The starting design is a nanobody set against a PC4 (transcriptional coactivator p15) C-terminal domain-containing protein from a prokaryotic dsDNA virus.

Target: MDNEKIIARIARNESDELLVRSGRYWNIDIIDLRWYNNNNPTRKGLRCNMKEARLLLRALQKTIGDVNEDEQKSDEN

Starting nanobody: QVQLQESGGGLVQAGGSLRLSCAASGRISSSYLMGWFRQAPGKEREFVAAVFWSDGITYNADSVKGRFTISRDNAKNTVSLQMNSLKPEDTAVYYCAAADFQDSDPKELAYWGQGTQVTVSS

Backbone model:
């Protein structure tokens, strides 16, 4: 139905992982970020349309860049 | 709980227009999608158009893009489908639907109306 694809699996431990999935829902391209426990989806997650996903990407890129810059400065000192 | 009731279907000549309306009863939360699907005889139900309840952003199937316009009225708790340049292949039962876009389980629930017949004669 929704042409689902798993984009990434980010393991936390043996039973918990964060899945990033793409697909379509009512002709809307979506990204779903969700914690799975023992291969079952949990209520801990978020579904985005592509506009929301692009804004999230921008926010994460800025934050991750700042963290990497701070870590490099700490190592030099 | 959401209950949906369609109106505005009927018989129209090719090239003509119709406006479908869907009245919702009950509270529609900001995370909801409202939309229209259609089913022609012998075919599977197919997506036509959707609108986000919160901000009114719309999505259309390619087959109706440029001809159909979905809209919603939060104050009247309604969603409408303006259908222009109608073609015989648009003949179908049209269903109003509502679903929570943030639902974690895709098998949980769209709410559906009873359907309204649209017949486009050549």
């Amino acid at each position: 139905m929704d042409n689902e694809k798993i984009i990434a699996r980010i393991a936390r431990n043996e039973s918990d992982e964060l899945l990033v999935r793409s697909g379509r829902y009512w002709n809307i391209d979506i990204i779903d970020l969700r914690w799975y426990n023992n291969n079952n989806p949990t209520r801990k997650g978020l579904r985005c349309n592509m506009k929301e996903a692009r804004l999230l990407l921008r926010a994460l890129q800025k934050t991750i860049g700042d963290v990497n810059e701070d870590e490099q400065k700490s190592d030099e000192n | 709980q959401v209950q949906l009731q369609e109106s505005g279907g009927g018989l129209v000549q090719a090239g003509g227009s119709l406006r479908l309306s869907c009245a919702a009863s009950g509270r529609i939360s900001s995370s909801y999608l409202m939309g229209w699907f259609r089913q022609a005889p012998g075919k599977e139900r197919e997506f036509v158009a959707a609108v986000f309840w919160s901000d009114g952003i719309t999505y259309n199937a390619d087959s109706v893009k440029g001809r159909f316009t979905i809209s919603r009225d939060n104050a009247k708790n309604t969603v409408s489908l303006q259908m222009n340049s109608l073609k015989p292949e648009d003949t179908a039962v049209y269903y109003c639907a509502a679903a929570d876009f943030q639902d974690s389980d895709p098998k949980e629930l769209a709410y559906w109306g009873q359907g309204t017949q649209v017949t486009v004669s050549s």

Residues are numbered sequentially along each chain, not by an antibody scheme. Every structure and outcome here is computed, and none is measured.

The target's loop residue W26 lies among binder L33 (CDR1), F37 and F47 (framework), A50 (CDR2), and A97 and A99 (CDR3). Binder F52 and Y59 cover target I28, and N60 makes a backbone hydrogen bond to target N27. From CDR3, F101 and Q102 reach the target strand carrying R47. Each mutant edits the incumbent, the best design so far, and is compared with it.

Problem. Binder A99 rests on target W26, while E108 has no lasting partner. What do A99R and E108L do?

Solution. The pair is predicted to be neutral and is not kept. R99 retains W26 and hydrogen-bonds to target Y25, but binder F101 loses Y25, so gain and loss may cancel.

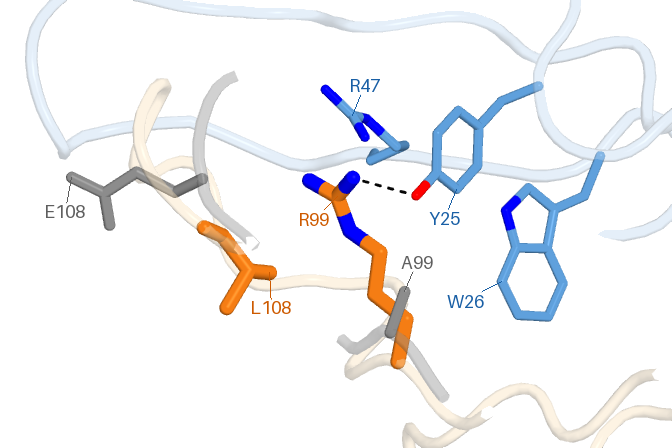
A99R and E108L near target Y25, W26 and R47, with old side chains gray, new ones orange and target residues blue. Each close-up shows one of several predicted models, with close polar atoms joined by dashes; the discussion ignores those that don't recur across predictions.

Problem. In the binder, I57 (CDR2) is unengaged and S104 (CDR3) grazes target R34 and T42. How do I57E and S104L fare?

Solution. They are computed to be favorable, giving a new incumbent. E57 forms a salt bridge with target helix residue K51, and L104 lies against R34, whose long aliphatic stem can suit leucine. Either edit could be responsible.

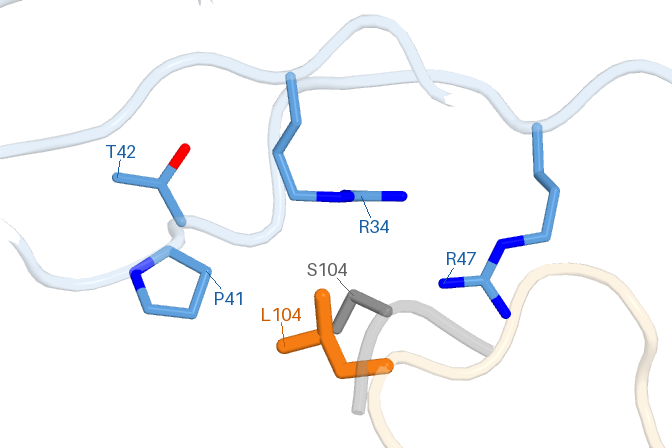
S104L with target R34, P41, T42 and R47.

Problem. Neither L109 nor A110, late in CDR3, holds the target. What follows from L109D and A110V?

Solution. The model sees little difference, so the incumbent stays. V110 reaches target W26, and contact with target Y25 passes from binder F101 to A99, without evident profit.

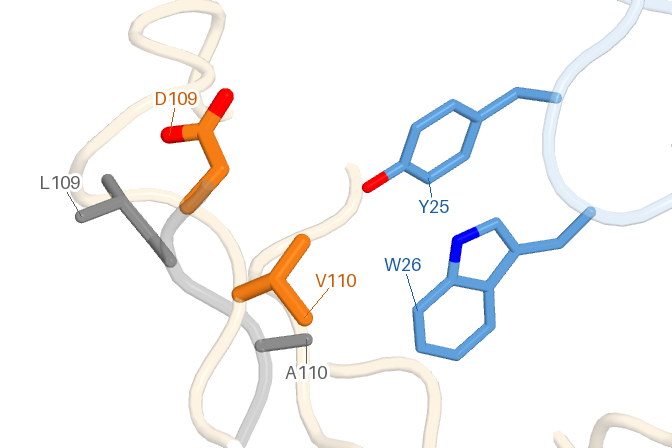
A110V and L109D beside target Y25 and W26.

Problem. Binder M34 (CDR1) skims target W26, and P106 (CDR3) has no steady partner. What about M34R with P106S?

Solution. This mutant is less likely to bind, by the model, and is dropped. The contacts hardly change and do not explain it. Position 34 usually faces the nanobody's core, where a charge may be costly.

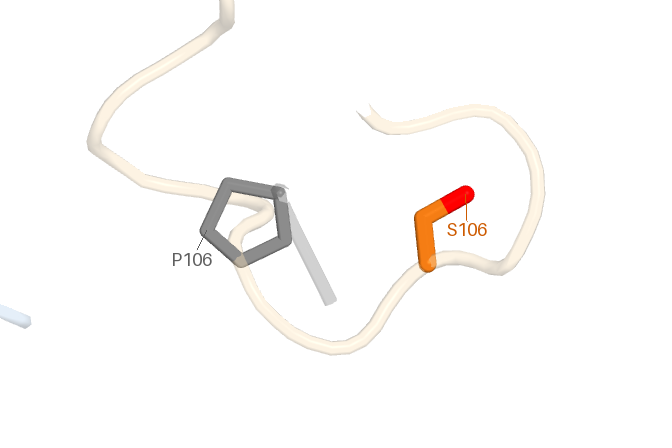
P106S, with the old binder laid onto the new pose and no target residue near enough to draw.

Problem. Binder E57 pairs with target K51, L104 leans on target R34, and P106 is free. What happens with E57Y, L104D and P106G?

Solution. The predicted effect is neutral, and none is adopted. The K51 bridge disappears, while binder D104 and D103 form bridges with target R34 and R47, respectively. These may offset what is lost.

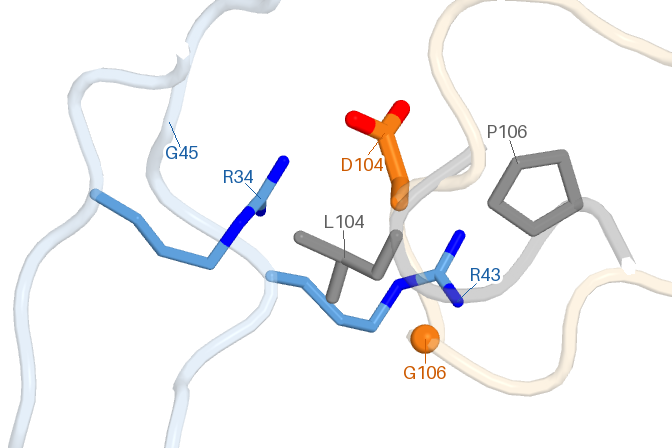
L104D and P106G near target R34, R43 and G45, with the old binder laid onto the new pose.

Problem. Binder Y59 covers target I28, and Q102 lies along target R47, hydrogen-bonding to its backbone. What do Y59L and Q102D bring?

Solution. They are predicted to be strongly deleterious and are rejected. The model cannot place the binder reliably, so new contacts are unknown. Aspartate is shorter than glutamine and lacks its amide donor, which might matter, as might losing the tyrosine ring.

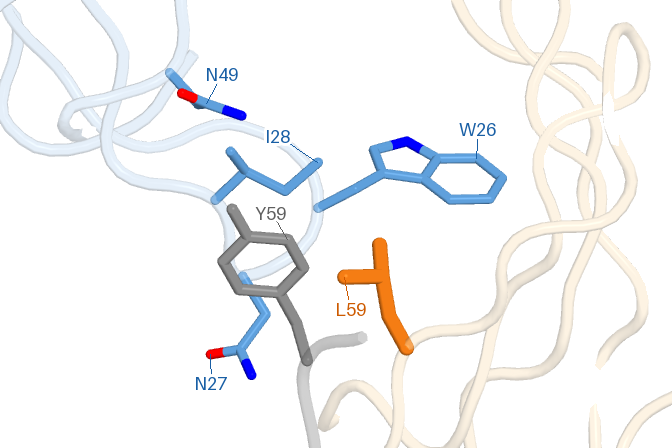
Y59L with target W26, N27, I28 and N49.

Problem. Binder G35 brushes target W26, A97 sits against it, and Q102 holds target R47. How do G35F, A97I and Q102Y perform?

Solution. The set is computed to be highly unfavorable and is discarded, with no trustworthy pose. Larger side chains may fill the space W26 needs, though replacing Q102 could also be responsible.

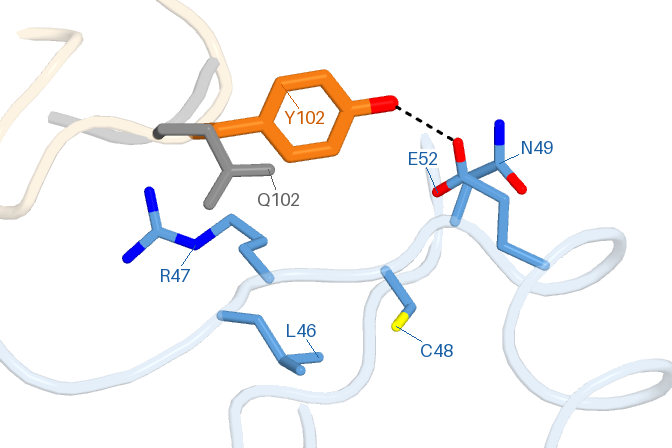
Q102Y with target L46, R47, C48, N49 and E52.

Problem. Binder A97 borders target W26, F101 spans target Y25, I30, R47, C48 and N49, and K107 is unengaged. What results from A97D, F101V and K107I?

Solution. Binding becomes far less likely, by the model, and the incumbent stands. The pose is too uncertain to read. A charge beside tryptophan and a small valine replacing a broad ring are both plausible liabilities.

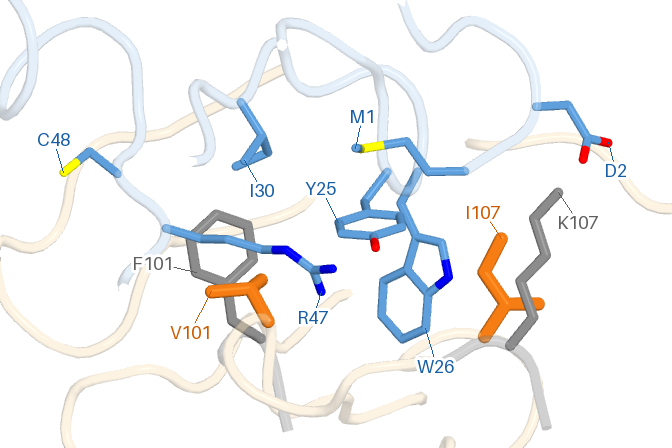
F101V and K107I with target M1, D2, Y25, W26, I30, R47 and C48.

Problem. Binder A98 only grazes target W26, while F101 covers the patch around target I30 and C48. What do A98F and F101E do?

Solution. The pair is predicted to be severely deleterious and is set aside. No dependable pose emerges. Glutamate probably suits this partly nonpolar patch poorly, even beside R47, and a ring at 98 may distort CDR3.

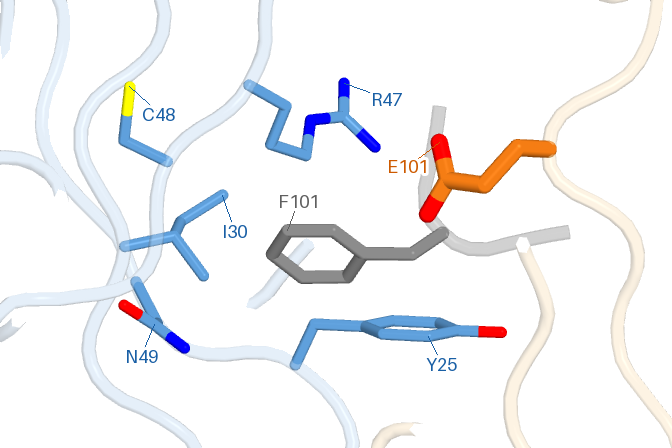
F101E with target Y25, I30, R47, C48 and N49, the mutant laid onto the earlier design's pose.

Problem. Binder M34 skims target W26, D103 makes a backbone hydrogen bond to target R47, and P106 remains free. What about M34F, D103S and P106L?

Solution. These are predicted to be beneficial, and all enter the incumbent. L106 nestles against target Y25 and R47 and makes a backbone hydrogen bond to Y25, plausibly using the amide hydrogen that proline lacks. S103 keeps its bond, binder F101 adds one to R47 while leaving Y25, and F34 stays peripheral. L106 is the most visible contributor, but it is not tested alone.

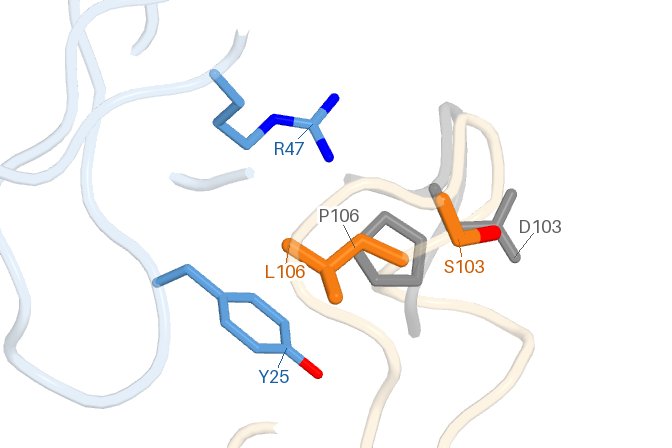
P106L and D103S with target Y25 and R47.

Problem. Binder L33 touches target Y25, W26 and I28; F101 touches I30, R47 and C48; and L104 touches R34, T42 and R43. How do L33Y, F101L and L104F fare?

Solution. They are computed to be unfavorable and are not retained. Y33 trades target Y25 for a hydrogen bond to N49, L101 keeps the old partners, F104 adds P41 and R47, and the E57 bridge lapses. The added contacts may conceal a poorer fit.

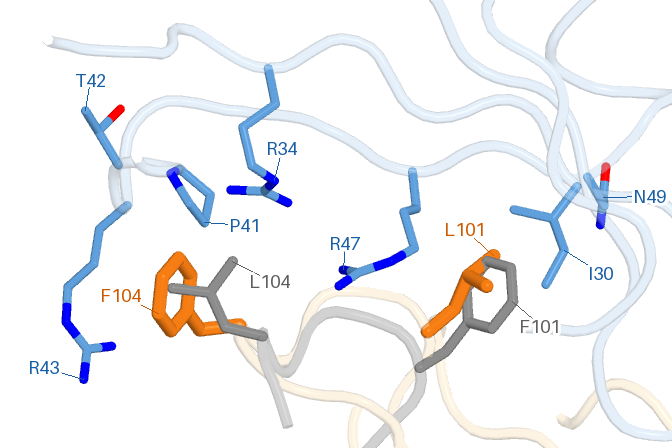
F101L and L104F with target I30, R34, P41, T42, R43, R47 and N49.

Problem. Binder L33 meets target Y25, W26 and I28, Y59 also meets I28, and L104 lies across target R34, T42 and R43. What follows from L33D, Y59L and L104N?

Solution. The model makes this mutant much less likely to bind, so it is dropped. D33 hydrogen-bonds to target Y25, but both it and L59 leave I28. N104 keeps only R43, and binder S103 loses its bond to target R47. Reduced nonpolar cover is a likely cause.

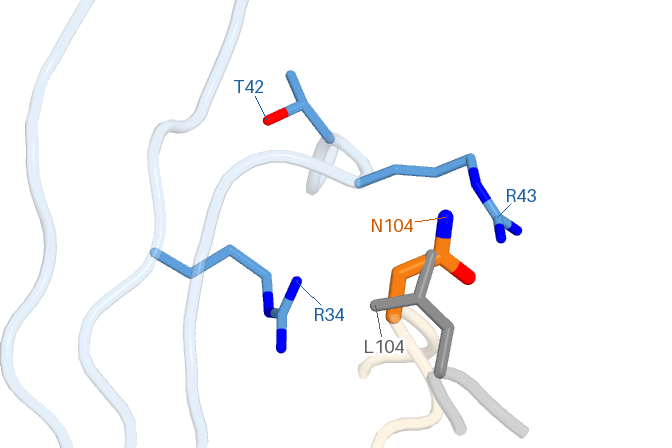
L104N with target R34, T42 and R43.

Problem. In the current incumbent, L109 is unengaged and A110 just brushes target Y25 and W26. What do L109D and A110V do here?

Solution. This time they are computed to be favorable and are carried forward. Binder V110 and A50 both close on W26, while D109 finds no partner. The E57 bridge is lost, suggesting it is dispensable. The same pair was neutral before M34F, D103S and P106L, so its value appears to depend on those surroundings.

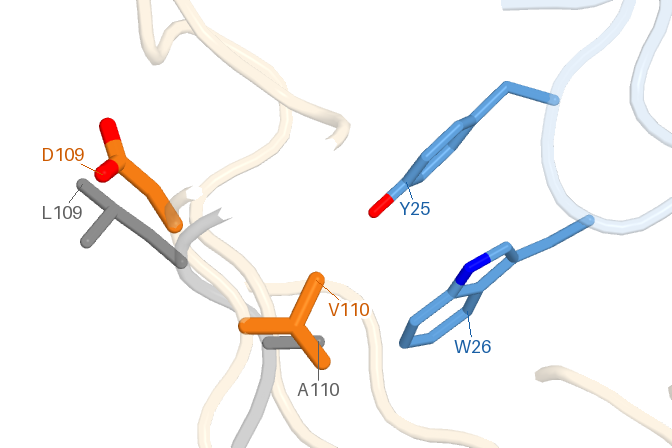
A110V and L109D near target Y25 and W26.

Problem. Binder F34 lightly touches target W26, and V110 presses against it. What happens on reverting them with F34M and V110A?

Solution. The reversion is predicted to be deleterious, so F34 and V110 stay. Neither A110 nor binder A50 holds W26. A looser enclosure is the visible explanation, though F34 may also help from within the fold.

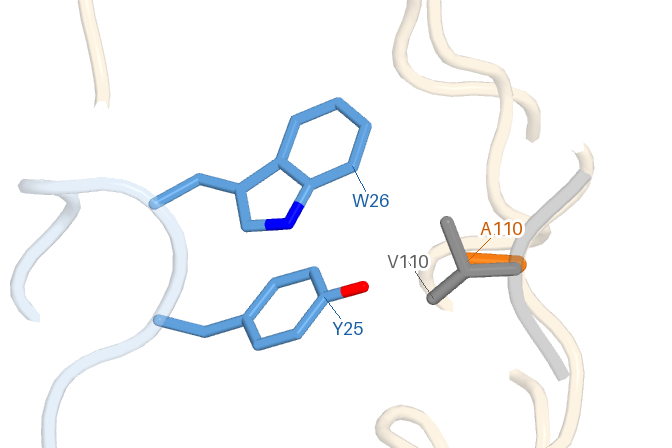
V110A with target Y25 and W26.

Problem. Binder A97 adjoins target W26, S103 makes a backbone hydrogen bond to target R47, and L104 covers target R34, T42 and R43. What about A97V, S103N and L104F?

Solution. A large unfavorable change is computed, and the mutant is rejected. V97 still meets W26, but N103 turns to R34 and F104 to target Y25, which binder L106 loses. Binder D105 gains bridges to target R21 and R47, while D55 loses one to K51. CDR3 seems to settle into a poorer arrangement.

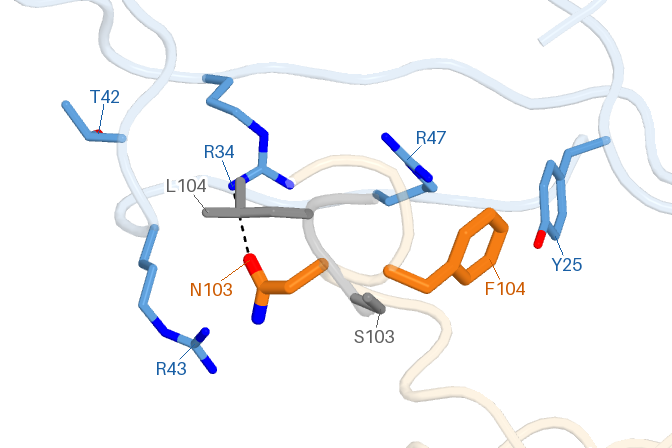
L104F and S103N with target Y25, R34, T42, R43 and R47.

Problem. Binder L33 contacts target Y25, W26 and I28, A98 skims W26, and F101 lies on target I30, R47 and C48. How do L33M, A98Y and F101Y perform?

Solution. They are predicted to be strongly deleterious and are discarded. The old contacts persist, and Y101 even adds hydrogen bonds to the backbone of target C48 and N49, so contacts do not explain the result. Bulk at 98 is one suspect, since A98F also appeared in a mutant that fared badly.

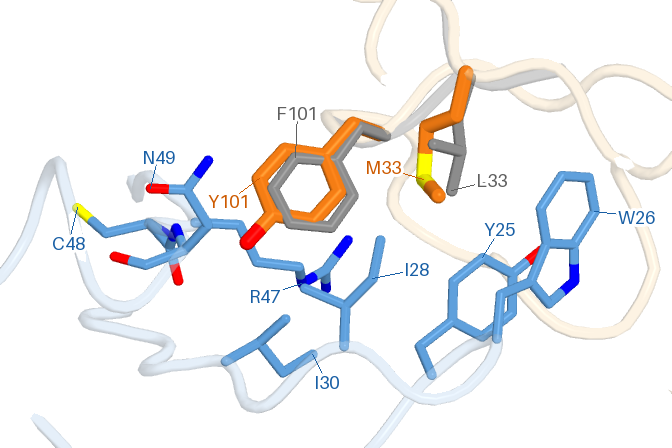
F101Y and L33M with target Y25, W26, I28, I30, R47, C48 and N49.

Problem. Binder Y59 covers target I28, S103 bonds to target R47, and V110 meets target W26. What do Y59Q, S103F and V110I bring?

Solution. Binding is less likely, by the model, and the incumbent holds. Q59 shifts to target N27, F103 exchanges the R47 bond for contact with R43, and I110 keeps W26. Leucine at 59 also left I28, suggesting that the ring provides the reach.

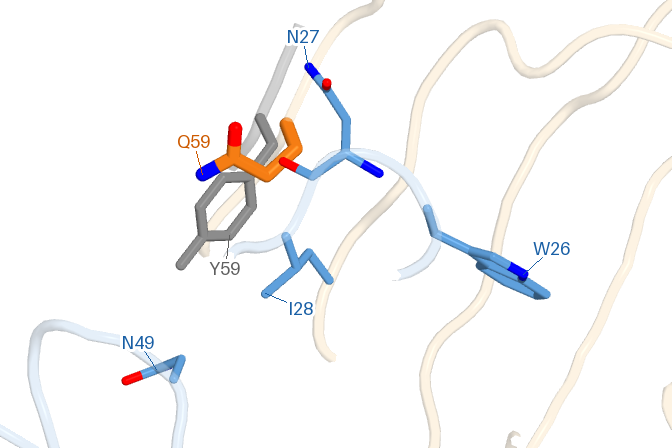
Y59Q with target W26, N27, I28 and N49.

Problem. Binder S31 (CDR1) and K107 (CDR3) have no stable target partners. What results from S31T and K107E?

Solution. The prediction is neutral, and neither is kept. E107 hydrogen-bonds to the backbone of target M1, while binder L104 loses target T42 and R43. A bond to a probably mobile chain end may be worth little.

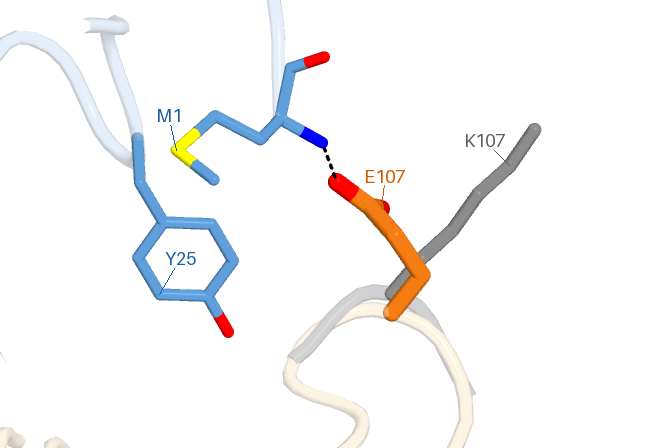
K107E with target M1 and Y25.

Problem. Binder D55 (CDR2) forms a salt bridge with target K51, and K107 is free. How do D55S and K107E fare?

Solution. The model finds binding about equally likely, leaving the incumbent in place. E107 again reaches target M1, and L104 again loses T42 and R43. Since the outcome is similar with or without D55, its bridge probably adds little.

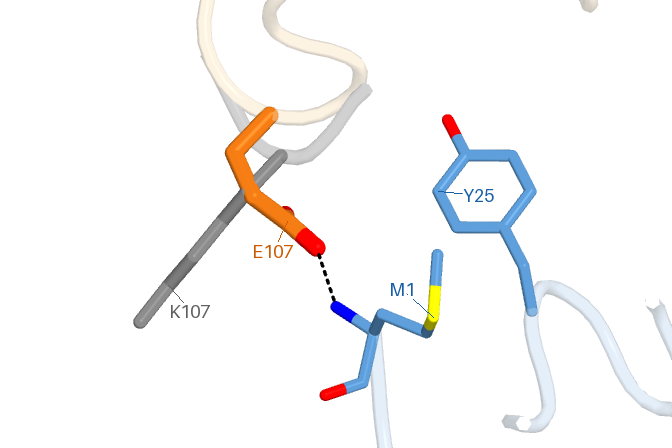
K107E near target M1 and Y25.

The best design overall carries M34F, I57E, D103S, S104L, P106L, L109D and A110V. It is predicted to be far more likely to bind than the start, with moderate confidence in its modelled interface.

Final nanobody: QVQLQESGGGLVQAGGSLRLSCAASGRISSSYLFGWFRQAPGKEREFVAAVFWSDGETYNADSVKGRFTISRDNAKNTVSLQMNSLKPEDTAVYYCAAADFQSLDLKEDVYWGQGTQVTVSS

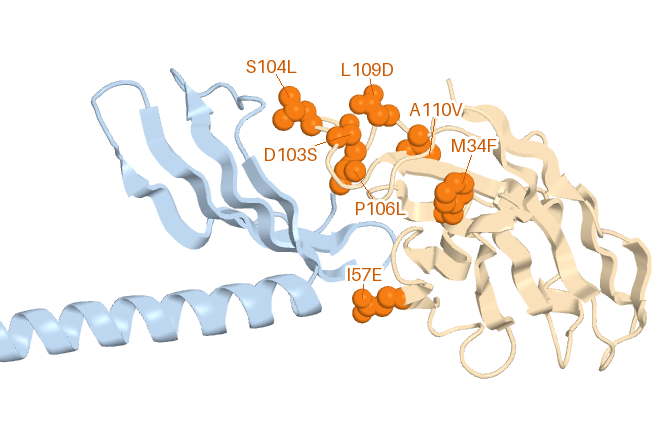
The final complex, with the target pale blue, the binder pale orange and side chains that differ from the start as orange spheres.

The predictions favor a snug, nonpolar enclosure for target W26, built from binder L33, F37, F47, A50, A97, A99 and V110, with a hydrophobic residue at 34 nearby. They favor L33 and the rings of F52 and Y59 over target I28. Along the target's R47 strand, they favor phenylalanine at binder 101, glutamine at 102 and a small residue at 103, supplying packing and backbone hydrogen bonds. Leucine suits 104, against target R34, T42 and R43, and 106, against target Y25 and R47.

Because edits came in groups, individual blame remains uncertain. Still, the predictions argue against enlarging binder 97 or 98, placing a charge at 33, 34, 97 or 101, putting phenylalanine at 104, or replacing Y59, F101 or Q102. Polar contacts to target K51 and M1 appear optional and do less for predicted binding than a close fit around W26 and R47.